A binder for this site on a gammaproteobacterial acyl-CoA thioesterase faces a mixed chemical problem: hydrophobic side chains lie among acidic and basic ones, across strands and loops. Covering nonpolar surface is generally favorable, but burying a charge without a partner is costly.

Target sequence: MIELEATVEVLVAYHDCDPAGVVWHGNYLRYFDEARCVLLDKINYGYTEMEKAGHVWPVIDANVRYLKAVGFDEKIQVTARLEEYEYRLKLSYQVHNSAGALVTKGMTVQVAVNKETEEMCMGSPRVLFERLGIEYV

The starting design, an 84-residue minibinder with two helices: GKSPLERELEQELKQLARYFEILFEKIAELAAIIGSGDDSDDTQMDRAEVEFDIPLITITIAKLIAYLAKLKREVREERRRRGQ

Predicted structure:
Amino acid sequence: MIELEATVEVLVAYHDCDPAGVVWHGNYLRYFDEARCVLLDKINYGYTEMEKAGHVWPVIDANVRYLKAVGFDEKIQVTARLEEYEYRLKLSYQVHNSAGALVTKGMTVQVAVNKETEEMCMGSPRVLFERLGIEYV
Amino acid sequence: GKSPLERELEQELKQLARYFEILFEKIAELAAIIGSGDDSDDTQMDRAEVEFDIPLITITIAKLIAYLAKLKREVREERRRRGQ
């Protein structure tokens, strides 16, 4: 079982908010992306390394559950966690406010696509297993 | 010993077995969710995730099976060139 996660702190800007004064629901996907980037950097497998290996990793599924509203000038903690890696990259996300309450949760799924052929790979490329420090099976 | 191509064939056969294990686990998970009768929002999200996963792993398996057929042909050709 691989345990890999990353947490980023986000100070909610005024321009992140909708007319009701709370974070516009779509910006949570952007916050997830920030946490995902930090997580992937921990294993040296960010966008640059993916491209060097000949792959792109489009997001093919995402969901978000909004539990509690967040206003501008609030600090939130966004945690990305690796859930599955063998044939897809599945990450879960939790967002906590400064009081420690869970305010939003979500999930994304990415699949590896060969840049040259533009076809989905048969499973996650071996380079991902190498960067995770595990044997390819 | 085994050639690099033969080692790859052996490894990808193990990978196919692993993917079938994952598929069966996802099917069992879906069956448990359906049998629970739990209609909560969290359980409906879990169900949707598994229902997305099953076709995805199925496509992965199909691609690997096609690749294995190619590898088996290449191994047979390699052995013939070596006088087997």
């Amino acid at each position: 079982m691989i345990e890999l996660e990353a947490t980023v702190e986000v100070l909610v800007a005024y321009h992140d908010c909708d007319p009701a004064g709370v974070v516009w629901h779509g910006n949570y996907l952007r916050y997830f992306d920030e946490a995902r980037c930090v997580l992937l950097d921990k294993i040296n497998y960010g966008y640059t390394e993916m491209e060097k290996a000949g792959h792109v990793w489009p997001v093919i599924d995402a969901n978000v559950r909004y539990l509690k509203a967040v206003g501008f000038d609030e600090k939130i903690q966004v945690t990305a966690r690796l859930e599955e890696y063998e044939y897809r990259l599945k990450l879960s996300y939790q967002v906590h406010n400064s009081a420690g309450a869970l305010v939003t949760k979500g999930m994304t799924v990415q699949v590896a696509v060969n840049k040259e052929t533009e076809e989905m790979c048969m499973g996650s490329p071996r380079v991902l297993f190498e960067r995770l420090g595990i044997e390819y099976v | 010993g085994k050639s690099p191509l033969e080692r790859e064939l052996e490894q990808e056969l193990k990978q196919l077995a692993r993917y079938f294990e994952i598929l069966f686990e996802k099917i069992a998970e879906l069956a448990a969710i359906i049998g629970s009768g739990d209609d909560s929002d969290d359980t409906q999200m879990d169900r949707a995730e598994v229902e997305f996963d099953i076709p995805l792993i199925t496509i992965t398996i199909a691609k690997l099976i096609a690749y294995l057929a190619k590898l088996k042909r290449e191994v047979r050709e390699e052995r013939r060139r070596r006088g087997q």

All structures and effects on binding here are computed predictions, not measurements. Each step makes replacements in the current lead, initially the starting design, and these carry forward only if the variant takes the lead.

## Step 1

True or false: K14Y with R18Y strengthens binding.

Prediction: False; modelled binding gets far weaker. In helix 1, binder R18 forms a salt bridge with target E86, while binder K14 only grazes target V137. Tyrosine cannot replace that charge pairing, a plausible cost. However, the variant cannot be placed reliably on the target, and neither replacement is tested alone.

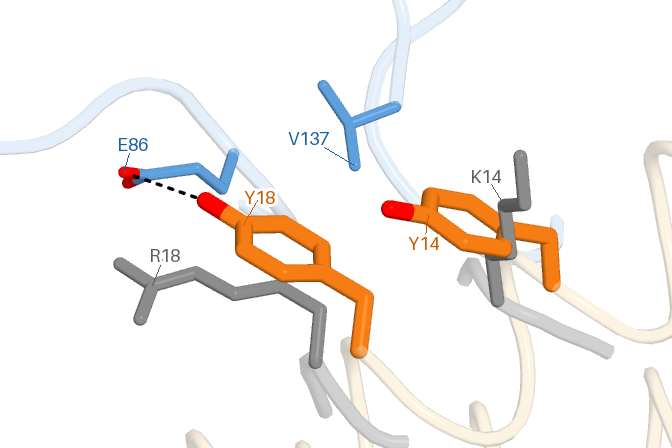
R18Y and K14Y near target E86 and V137, with old side chains gray, new ones orange and target residues blue. These views use one predicted model apiece and draw its polar contacts as dashes; only those that persist from model to model count as bonds in the text.

## Step 2

What's the likely effect of D42E with F52L?

Prediction: Likely a loss in binding. In helix 2, binder D42 pairs with target K105, and binder F52 rests on the target's strand residues I60, D61 and V109. Glutamate keeps the charge but reaches farther, and leucine covers less surface than phenylalanine. Either could spoil the fit, though the new binding geometry is uncertain.

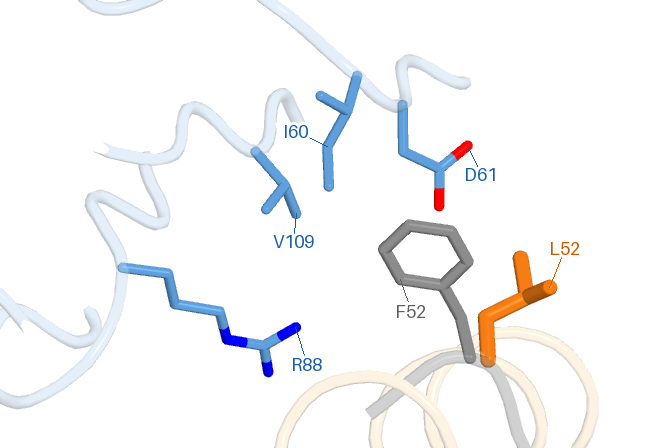
F52L near target I60, D61, R88 and V109.

## Step 3

Is E12R with K26Y an upgrade?

Prediction: Yes, a large predicted upgrade, and this becomes the current lead. In helix 1, binder K26 pairs with target E84 but sits near the target's positive R88. Tyrosine removes that repulsion, hydrogen-bonds to target E84, Y87 and R88, and lies against Y87. Binder E12 hardly reaches target Y136, whereas arginine hydrogen-bonds to it and contacts target M122.

Binder Q15 and Y19 also gain hydrogen bonds to the target backbone, although helix 2 loses some packing. Both replacements may contribute.

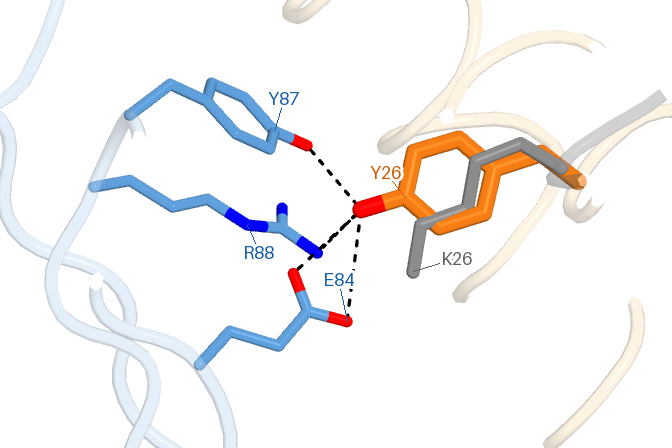
K26Y near target E84, Y87 and R88.

## Step 4

Following E49M and L64K, how does the binder compare with the current lead?

Prediction: It is expected to bind far worse. In helix 2, binder E49 hydrogen-bonds to target N63, pairs with target K90 and touches target M107, while binder L64 lies against target M122. No dependable bound structure emerges, but methionine presumably forfeits the polar interactions, and lysine would bring charge to a nonpolar contact.

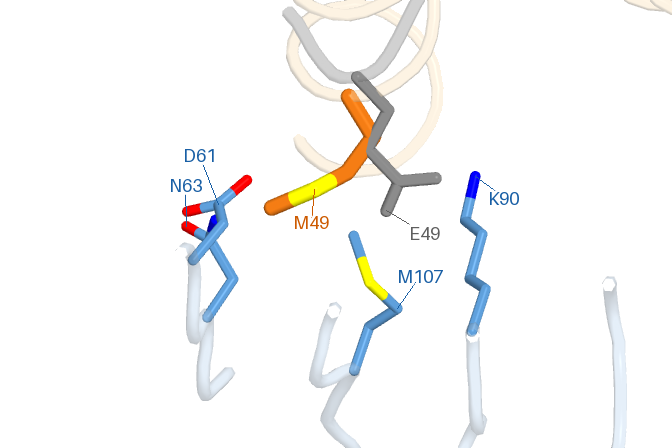
E49M near target D61, N63, K90 and M107.

## Step 5

Is binding impaired by Q11F with L56D?

Prediction: Yes, modelled binding is impaired. Binder L56, in helix 2, nestles against target I60, Y87 and V111. Aspartate trades this packing for a salt bridge to target R88, perhaps a poor exchange. In helix 1, binder F11 touches target Y136 and V137 but lacks glutamine's hydrogen bond to the Y136 backbone. Binder R12, Q15 and Y19 lose hydrogen bonds too, so the cost may be shared.

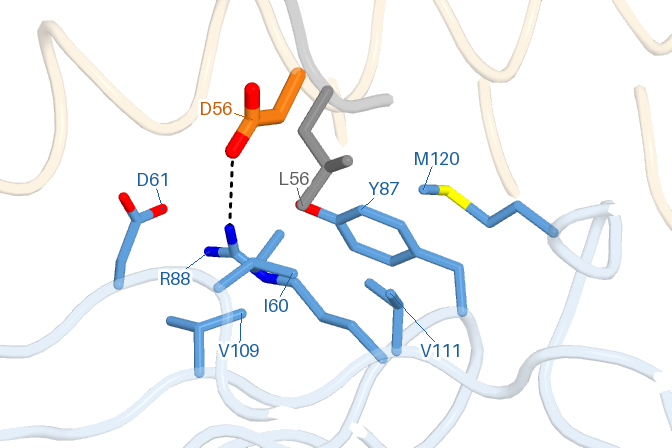
L56D near target I60, Y87, R88 and V111.

## Step 6

Is Q15S with Y26H a neutral change for binding?

Prediction: Yes, about neutral as computed, so the lead stays. Binder H26 keeps only the hydrogen bond to target Y87, while binder position 15 switches backbone partners from target M122 to V137. New bonds from binder R12 and Y19 to the target M122 backbone may offset the losses.

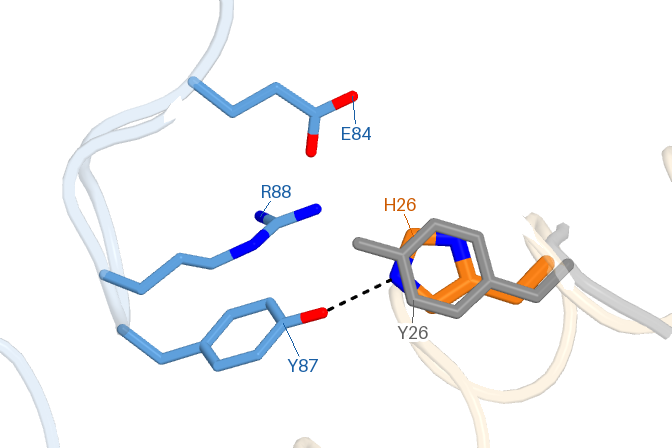
Y26H near target E84, Y87 and R88.

## Step 7

True or false: Q11H with I57A strengthens binding.

Prediction: False; predicted binding weakens. Binder H11 touches target Y136 and V137 without glutamine's backbone hydrogen bond, and binder Q15 loses its bond to target M122. In helix 2, binder A57 still meets target Y87 but offers less surface than isoleucine. Either replacement could be responsible.

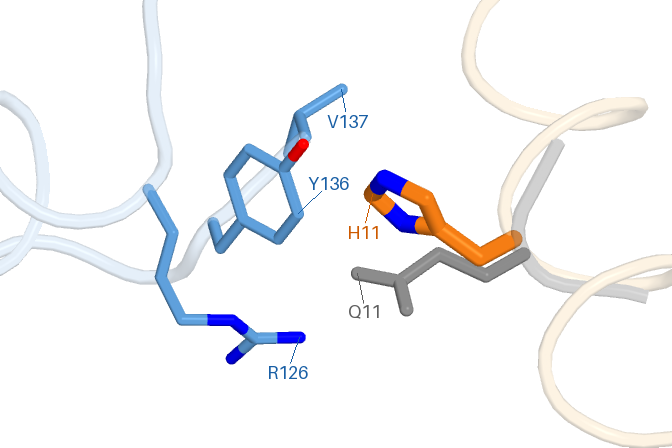
Q11H near target R126, Y136 and V137.

## Step 8

What's the likely effect of Q11L with T60V?

Prediction: Likely a gain in binding, and both join the current lead. Binder L11 gives up the backbone hydrogen bond but contacts target V137 as well as Y136. In helix 2, binder V60 touches target Y87 and M122 just as threonine does. Exchanging a hydroxyl for a methyl may suit these largely nonpolar neighbors, though this step cannot apportion the credit.

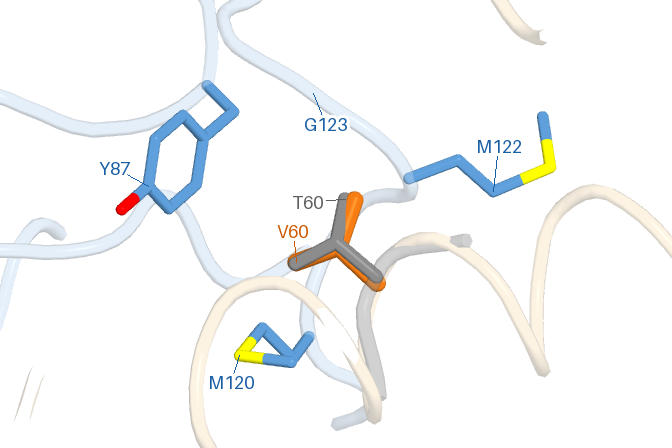
T60V near target Y87, M120, M122 and G123.

## Step 9

Is A31E with L56H an upgrade?

Prediction: No, a predicted downgrade. Binder position 31, in helix 1, has no lasting target contact either way. Binder H56 keeps target Y87 and hydrogen-bonds to target R88, but leaves target I60 and V111. Lost hydrophobic packing is the likelier cause.

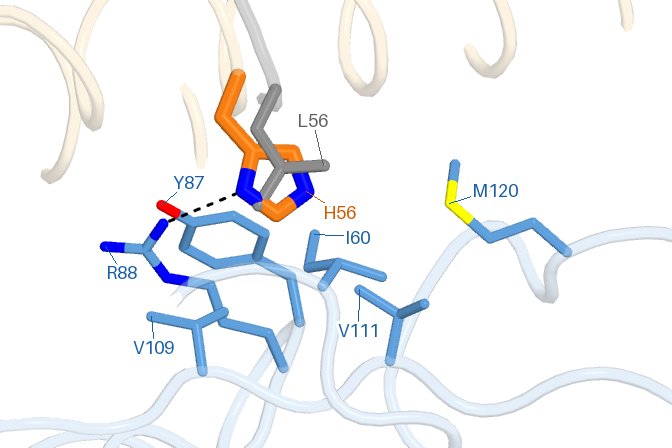
L56H near target I60, Y87, R88 and V111.

## Step 10

Following V50A and L56H, how does the binder compare with the current lead?

Prediction: It is expected to bind worse. Neither valine nor alanine at binder position 50, in helix 2, steadily engages the target. Histidine again exchanges target I60 and V111 for R88, which points to the shared replacement.

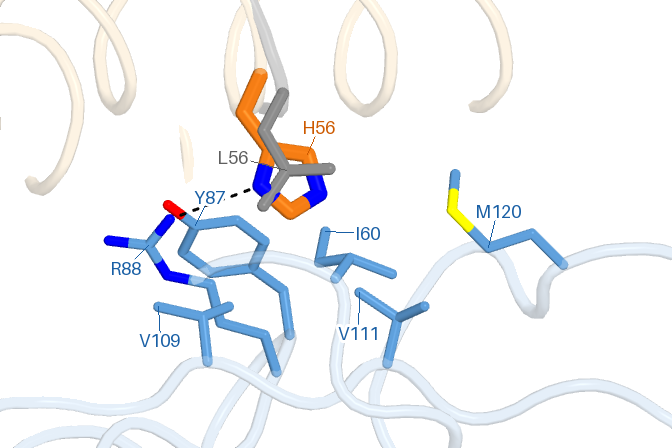
L56H beside target I60, Y87, R88 and V111.

## Step 11

Is binding impaired by I59F with L68I?

Prediction: No, modelled binding is preserved, and the lead is unchanged. In helix 2, binder position 59 rests on target M120 with either side chain, while binder position 68 makes no consistent contact. The methionine seems to accept an aliphatic or an aromatic partner.

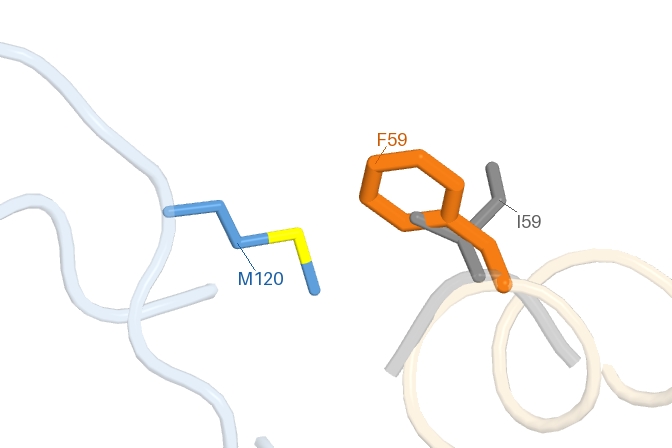
I59F near target M120.

## Step 12

Is L56H with R73K a neutral change for binding?

Prediction: No, it is computed to be detrimental. Binder position 73, in helix 2, keeps its charge and still lacks a steady target partner. Binder H56 bonds to target R88, apparently too little compensation for leucine's contacts with target I60 and V111.

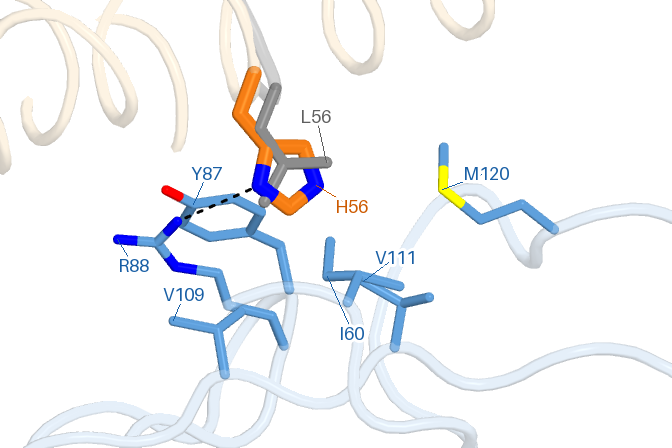
L56H with target I60, Y87, R88 and V111.

## Step 13

True or false: L56H with I59F strengthens binding.

Prediction: False; predicted binding gets weaker. Binder F59 maintains contact with target M120, while binder H56 loses target I60 and V111. Since I59F is tolerated in step 11, histidine is the probable liability.

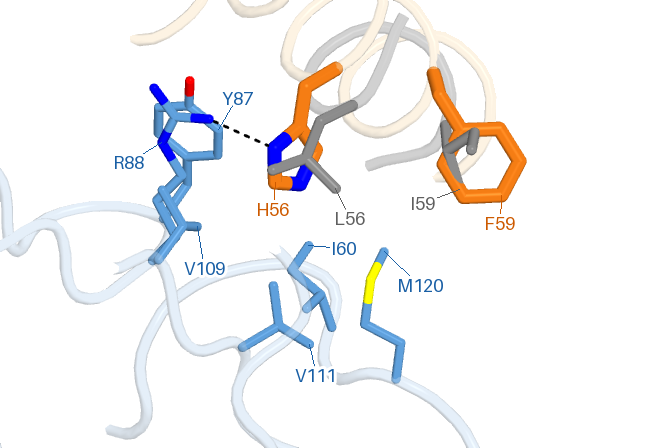
L56H and I59F near target I60, Y87, R88, V111 and M120.

## Step 14

What's the likely effect of D38S with L56H?

Prediction: Likely a loss in binding. Binder position 38 lies in a loop, without persistent target contact before or after. Histidine once more engages target R88 in place of I60 and V111. The same result alongside such varied replacements strongly implicates L56H.

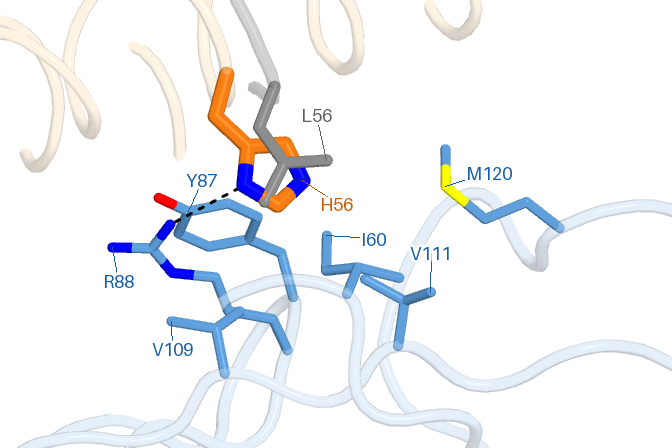
L56H among target I60, Y87, R88 and V111.

## Step 15

Is S3T with K14A an upgrade?

Prediction: No, more of a predicted sidegrade, and neither is kept. Binder positions 3, in a loop, and 14, in helix 1, hold no stable target contact in either form. This tolerance suggests that step 1 suffers from losing binder R18 or adding tyrosine bulk, more than from losing binder K14.

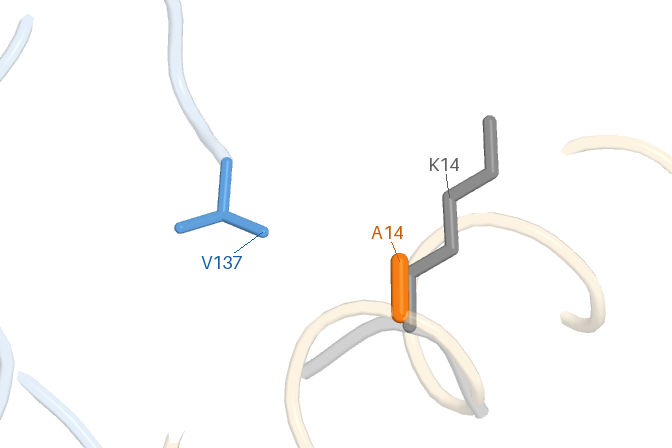
K14A near target V137.

## Step 16

Following L11Q and R12K, how does the binder compare with the current lead?

Prediction: It is expected to bind comparably, so the lead stands. Binder Q11 keeps contact with target Y136 but loses V137, and binder K12 preserves the hydrogen bond to Y136. Binder K14 gains a salt bridge to target E135. Tolerating glutamine again hints that T60V matters in step 8, although the accompanying changes could mask a loss.

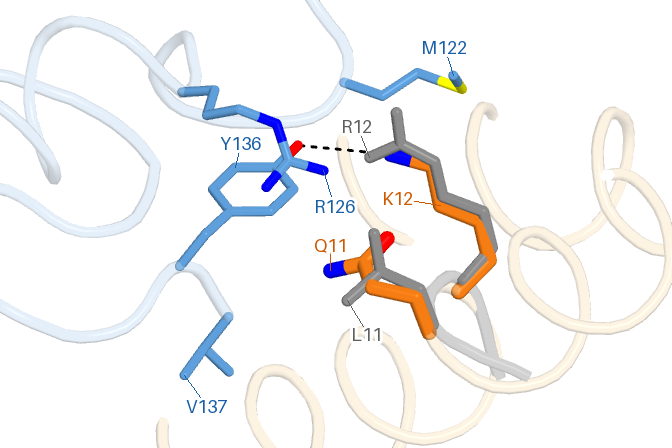
L11Q and R12K near target M122, R126, Y136 and V137.

## What this target asks of a binder

The best design comes from step 8. It carries Q11L, E12R, K26Y and T60V, and is predicted to bind far better than the start, with a confidently modelled interface.

Its sequence: GKSPLERELELRLKQLARYFEILFEYIAELAAIIGSGDDSDDTQMDRAEVEFDIPLITIVIAKLIAYLAKLKREVREERRRRGQ

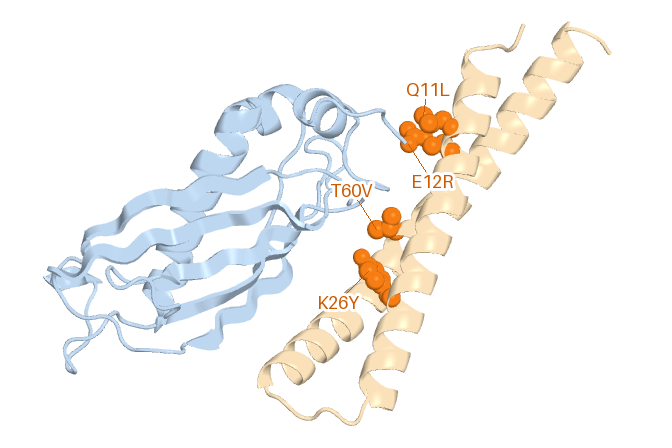
The final complex, with the target pale blue, the binder pale orange and side chains that differ from the start as orange spheres.

The predictions favor a hydrophobic face on binder helix 2. The clearest case is L56, against target I60, Y87 and V111. Around it, binder F52 covers target I60 and D61, binder I57 and V60 meet target Y87, and binder V60 and L64 meet target M122. Binder position 59 appears to accept isoleucine or phenylalanine.

They also favor keeping complementary charges: binder R18, D42 and E49 opposite target E86, K105 and K90, respectively, although each is tested only in a paired replacement. On binder helix 1, they favor a hydrogen-bonding aromatic at position 26 near target Y87, and a basic side chain at 12 with leucine or glutamine at 11 near target Y136.

They disfavor removing those salt bridges, shrinking or charging the hydrophobic face, and, most consistently, putting a polar side chain at binder position 56, even one that gains a bond to target R88.